Fitting a minibinder to a RusA endodeoxyribonuclease

An isoleucine at the end of a target helix touches all three helices of the starting binder, a miniprotein of 63 residues. The target is a RusA family crossover junction endodeoxyribonuclease from Roseobacteraceae, and the site spans that helix, the following loop and the neighbouring strands. All structures and binding effects here are computed rather than measured.

The target sequence is: MNDDVFHEVTLPLEFMVSGTPVSLQGSPKSKSAWKQEVRKAVHATVPEGAWLFEHKISVTIYDFPADTPAGDVDNIVKVILDAMNGTVYADDNQVARVAVQRFLPEEVANFTDPPNVVAKAMAIGDPPFVFIRVSDDPIGEAQ

The starting binder is: SERERKEREFDELADELARLKREYGKDDPRLRAARAELVAYAREVRGIVSPEYAFFLSFLEAQ

On the binder's third helix, Phe55 touches target Glu14, Phe15, Thr45 and Val117, while Phe56 and Phe59 share target Met16 and Ala121. Would you expect Phe55Met, Phe56Leu and Phe59Leu to loosen the binder's hold? No, the predicted hold tightens greatly, and this candidate becomes the current lead. The binder shifts, putting Met55 against target Val117, Leu56 along the target helix, and Leu59 against target Met16, Ala121 and Phe129. These side chains touch less of the target, but may seat more comfortably than the rigid rings.

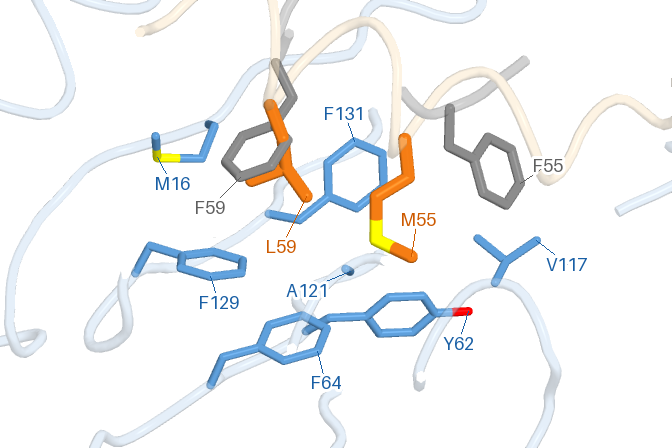
Phe55Met and Phe59Leu, with old side chains gray and new ones orange, near target Met16, Val117, Ala121 and Phe129 in blue. Throughout, dashed lines are the polar contacts of just the one model drawn; the text counts only contacts that most of the models share.

Binder Lys21 forms a salt bridge with target Asp126 and rests on Ile124, Leu59 lies against target Met16, and Ser58 and Ala62 have no lasting partners. Would Lys21Arg, Ser58Phe, Leu59Trp and Ala62Leu make the binder better? Probably not; it looks far worse. Arg21 keeps the bridge but leaves target Ile124, Phe58 reaches target Ala41 and Ala44, and Trp59 hydrogen-bonds to target Ser18. The added bulk may fit poorly despite these contacts.

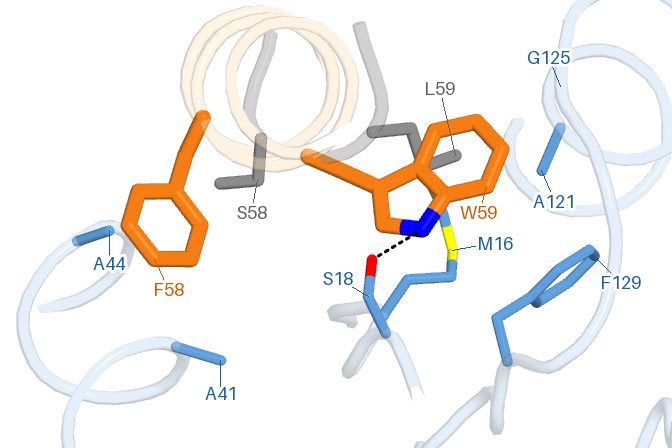
Leu59Trp and Ser58Phe near target Met16, Ser18, Ala41 and Ala44.

Binder Ala14 grazes target Ile124, Glu52 rests on target Val117, Ser58 is free, and Leu59 meets target Ala121 and Phe129. Is the binder worse than the current lead after Ala14Phe, Glu52Val, Ser58Asn and Leu59Tyr? Yes, it is predicted to bind much worse. Tyr59 hydrogen-bonds to the backbone of target Asp126, and neither it nor Leu56 now touches target Ala121. That bond may be a poor trade for nonpolar packing.

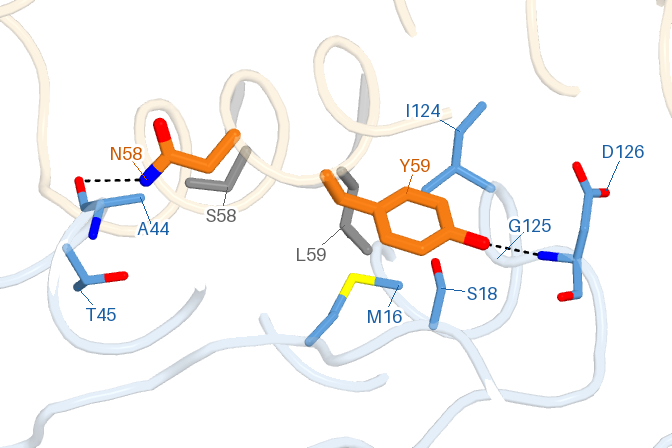
Leu59Tyr and Ser58Asn near target Met16, Ala44, Ile124 and Asp126.

Binder Ala14 and Lys21 adjoin target Ile124, with the lysine also bridging to Asp126, and Leu59 covers target Ala121. Do Ala14Val, Lys21Trp and Leu59Met compromise recognition of the target? Yes, predicted recognition suffers badly, and no reliable bound arrangement emerges. Tryptophan cannot form the salt bridge, which may contribute.

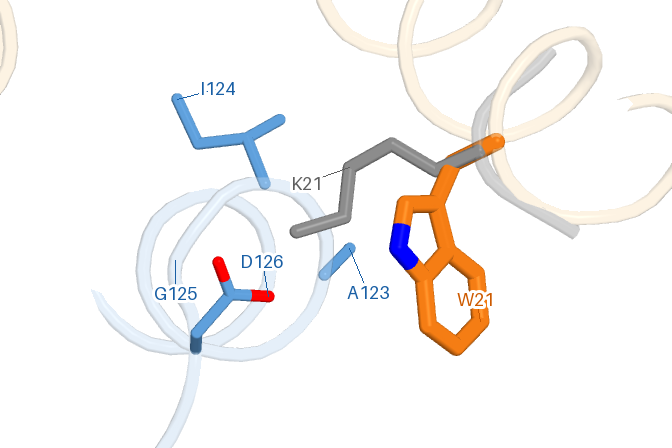
Lys21Trp near target Ala123, Ile124, Gly125 and Asp126.

Binder Glu52 and Met55 share target Val117, while Leu59 occupies the nonpolar patch around target Ala121. Would you estimate that Glu52Asn, Met55Phe and Leu59Glu improve, impair or maintain binding? They likely impair it severely. The binder shifts, with Phe55 taking over the patch and Glu59 hydrogen-bonding to target Ser18. The cost of burying a charge probably keeps glutamate out of leucine's place.

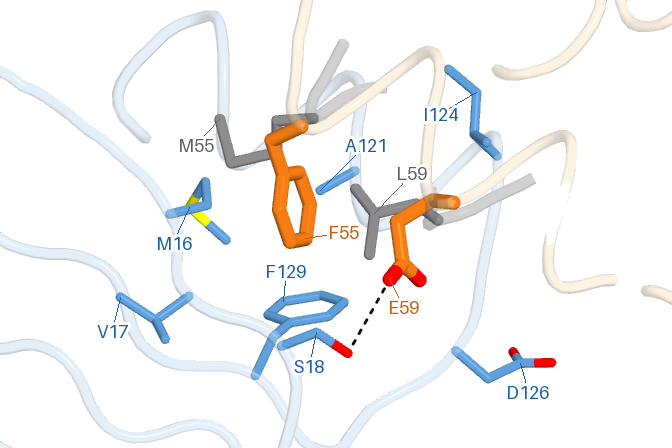
Met55Phe and Leu59Glu near target Met16, Ser18, Ala121 and Phe129.

Binder Asp11 brushes target Lys120, Leu17 leans on target Ile124, Gln63 skims the target loop, and Pro51 has no regular partner. Would you expect Asp11Gln, Leu17Ile, Pro51His and Gln63Val to loosen the hold? Yes, the modelled hold loosens sharply. The binder cannot be placed with confidence, so contacts offer no explanation.

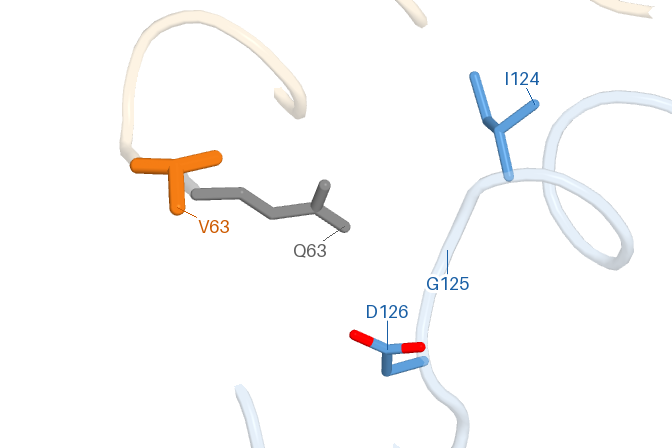
Gln63Val near target Ile124, Gly125 and Asp126.

Binder Asp11 and Lys21 face target Lys120 and Asp126, while Met55 and Leu59 touch target Val117 and Ala121, respectively. Would Asp11Glu, Lys21Arg, Met55Phe and Leu59Phe make the binder better? Probably not; it looks worse. Glu11 and Arg21 both form salt bridges, and the rings regain most of their starting contacts. The contacts do not explain the decline, though it fits a preference for nonaromatic side chains at 55 and 59.

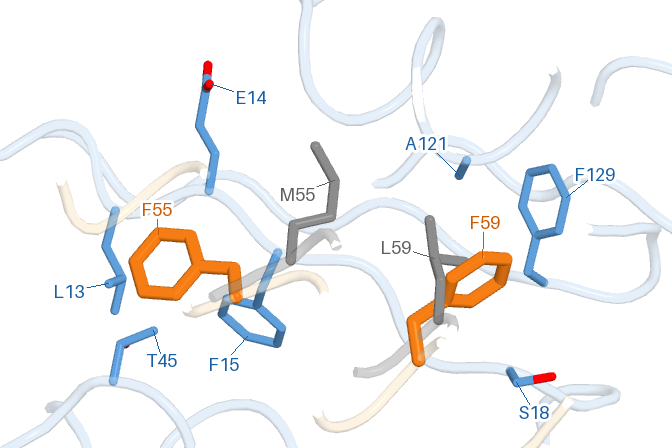
Met55Phe and Leu59Phe near target Glu14, Phe15, Ala121 and Phe129.

Binder Pro51 is free, Glu52 and Leu56 touch target Val117, and Gln63 grazes target Asp126. Is the binder worse than the current lead after Pro51Ala, Glu52Asp, Leu56Ile and Gln63Glu? Yes, it is expected to bind worse. Ile56 additionally reaches target Ile124, but Asp52 sits near target Glu14 and Glu63 near target Asp126. Repulsion from either acidic pair could contribute.

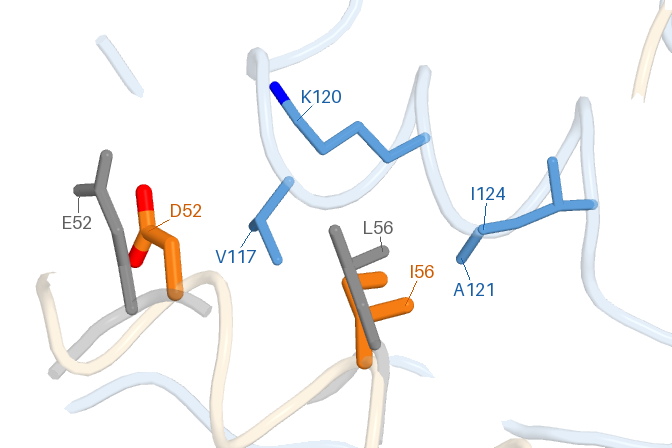
Leu56Ile and Glu52Asp near target Val117, Lys120, Ala121 and Ile124.

Binder Glu7 and Ala62 make no lasting contact, and Glu52 rests on target Val117. Do Glu7Asp, Glu52Asp and Ala62Gly compromise recognition? No, predicted recognition improves, and this candidate becomes the current lead. The backbone of Gly62 hydrogen-bonds to target Ser18, perhaps because glycine allows a closer approach. Asp52 again lies near target Glu14, so that pairing appears tolerable.

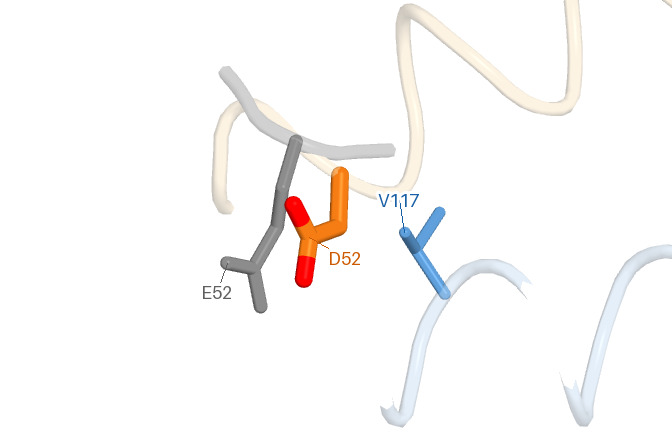
Glu52Asp beside target Val117.

Binder Ala14 now touches target Ile124, Asp52 meets target Val117, Gly62 bonds to target Ser18, and Arg46 is free. Would you estimate that Ala14Val, Arg46Lys, Asp52Glu and Gly62Ser improve, impair or maintain binding? They likely impair it. Ser62 only brushes target Ser18, and Leu59 loses target Ala121. A side chain at 62 may obstruct the backbone bond.

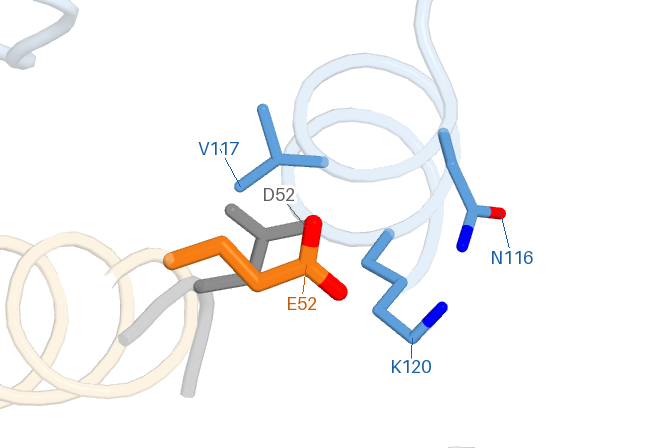
Asp52Glu near target Asn116, Val117 and Lys120.

Binder Asp11 and Lys21 form salt bridges with target Lys120 and Asp126, and Asp52 lies on target Val117. Would you expect Asp11Gln, Lys21Asp and Asp52Trp to loosen the hold? Yes, the predicted hold is far looser, with no dependable placement of the binder. Neutralizing one bridging charge and reversing the other is a plausible cause, as is tryptophan's bulk.

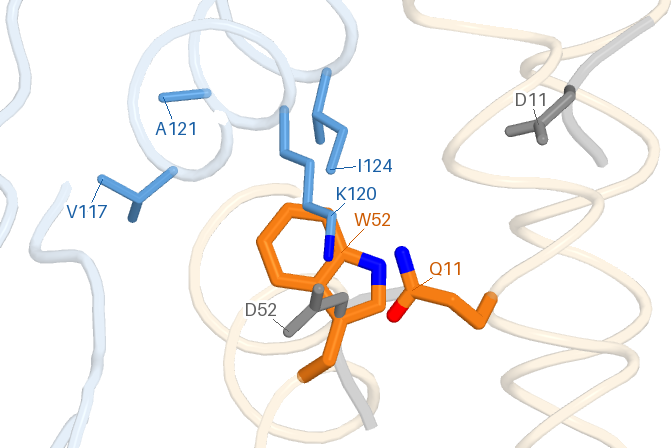
Asp52Trp and Asp11Gln near target Val117, Lys120 and Ile124.

Binder Leu59 sits against target Met16 and Phe129, Leu60 touches target Ile124, and Gln63 now bonds to the backbone of target Asp126. Would Leu59Trp, Leu60Ile and Gln63Asn make the binder better? Probably not; it looks far worse. Trp59 bonds to target Ser18, but the shorter Asn63 loses the loop, and binder Ala14 and Lys21 leave target Ile124. The large ring may disturb the surrounding fit.

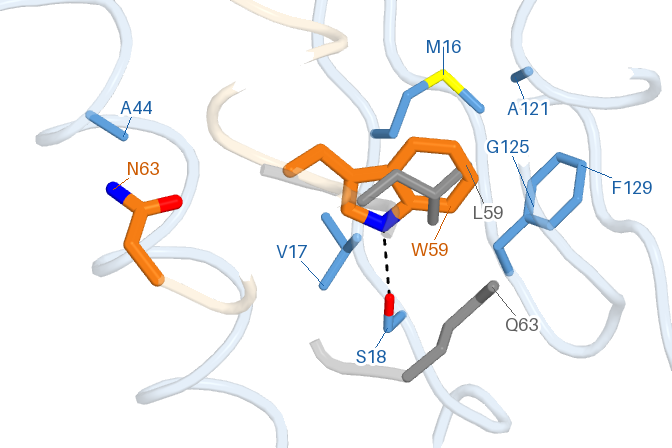
Leu59Trp and Gln63Asn near target Met16, Ser18, Gly125 and Phe129.

Arg35, on the binder's second helix, only just reaches target Asp126, while Val49 and Ser58 lack steady partners. Is the binder worse than the current lead after Arg35Lys, Val49Leu and Ser58Asn? No, it is predicted to bind better, and all three changes carry forward. Lys35 forms a salt bridge with target Asp126, Lys21 bonds to the backbone of target Gly125, and Asn58 grazes target Ala44. Better pairing with the loop may explain the gain.

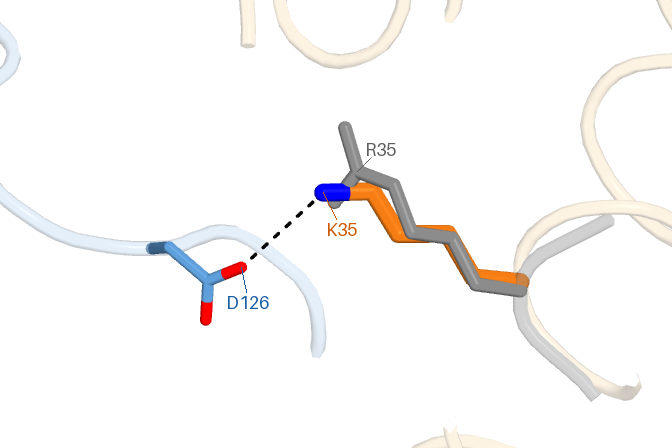
Arg35Lys beside target Asp126.

Binder Leu56 and Leu59 share target Met16 and Ala121, and Gln63 holds the target loop. Do Leu56Met, Leu59Val and Gln63Lys compromise recognition? Yes, modelled recognition is heavily compromised. Met56 and Val59 retain nonpolar contacts, but the hydrogen bonds from binder positions 62 and 63 disappear, probably leaving the binder's tip poorly anchored.

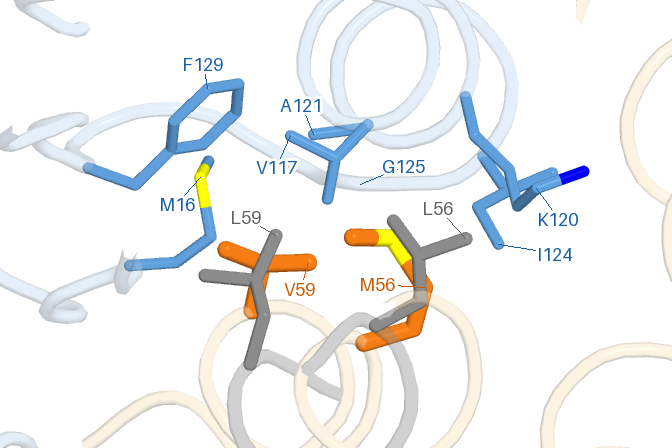
Leu59Val and Leu56Met near target Met16, Val117, Ala121 and Phe129.

Binder Met55 now nestles among target Glu14, Phe15, Met16, Val117 and Phe131, with Asp52 on target Val117 and Gln63 on the target loop. Would you estimate that Asp52Phe, Met55Tyr and Gln63His improve, impair or maintain binding? They likely impair it greatly. No convincing complex emerges, so crowding by the rings is only a guess.

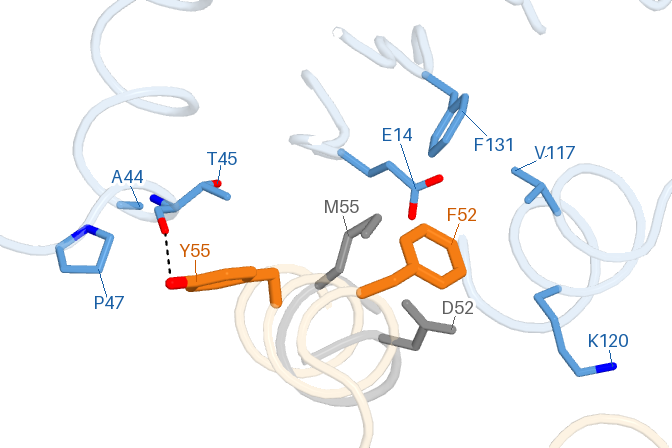
Met55Tyr and Asp52Phe near target Glu14, Thr45, Val117 and Phe131.

Binder Phe10 touches target Ile124, Asp52 lies near target Glu14, and Met55 spans the target's strands and helix. Would you expect Phe10Met, Asp52Glu and Met55Ala to loosen the hold? Yes, the computed hold loosens drastically. Glu52 gains a salt bridge to target Lys120, but Met10 loses contact and Ala55 scarcely reaches its neighbours. The lost packing probably outweighs the bridge.

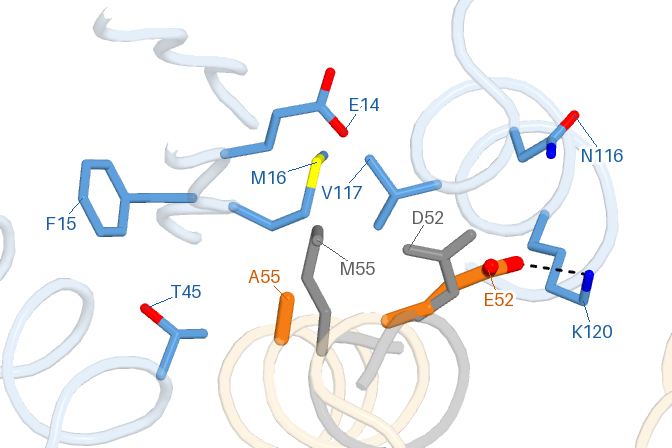
Met55Ala and Asp52Glu near target Glu14, Met16, Val117 and Lys120.

Binder Tyr53 rests on target Lys120, while Arg3, Lys6 and Leu31 have no consistent target contact. Would Arg3Gln, Lys6Ala, Leu31Thr and Tyr53Met make the binder better? Probably, yes, and this candidate becomes the current lead. Met53 still touches target Lys120, and binder Lys26 now reaches target Asp126. These small differences do not clearly explain the gain.

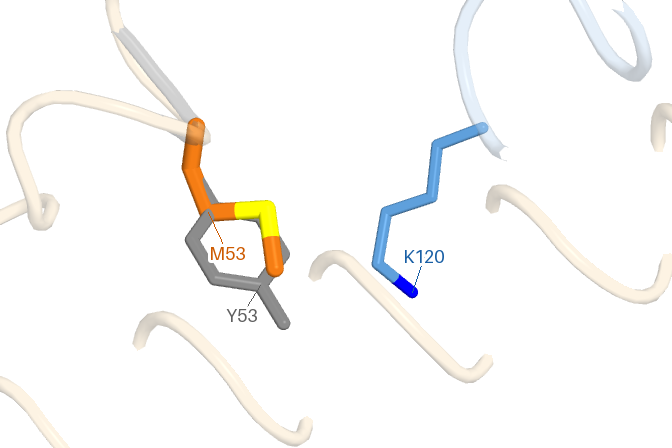
Tyr53Met beside target Lys120.

That candidate is the best overall, with a confidently modelled interface and far better predicted binding than the start. Its sequence is: SEQERADREFDELADELARLKREYGKDDPRTRAAKAELVAYAREVRGILSPDMAMLLNLLEGQ

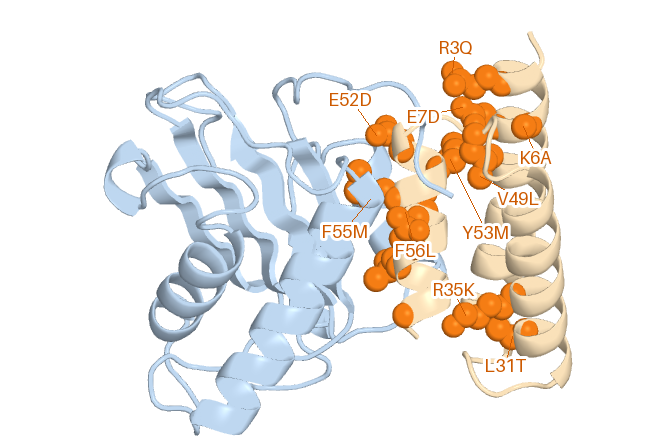
The final complex, with the target pale blue, the binder pale orange, and side chains that differ from the start as orange spheres.

The predictions favor medium-sized nonpolar side chains at the centre: binder Met55, Leu56 and Leu59 over target Met16, Val117, Ala121, Phe129 and Phe131, with binder Ala14, Leu17 and Leu60 around target Ile124. At the rim, they favor opposite charges, with binder Asp11 facing target Lys120 and binder Lys21 and Lys35 facing target Asp126. At the tip, they favor Gly62 and Gln63, which hydrogen-bond to target Ser18 and the backbone of target Asp126.

They argue against aromatic rings at binder positions 55 and 59, alanine at 55, a charge at 59, losing the positive charge at 21, and replacing Gly62 or Gln63. Because every candidate combines several changes, these preferences are inferences from recurring patterns. Overall, the modelled site appears to reward a comfortable nonpolar fit with polar anchors more than added bulk.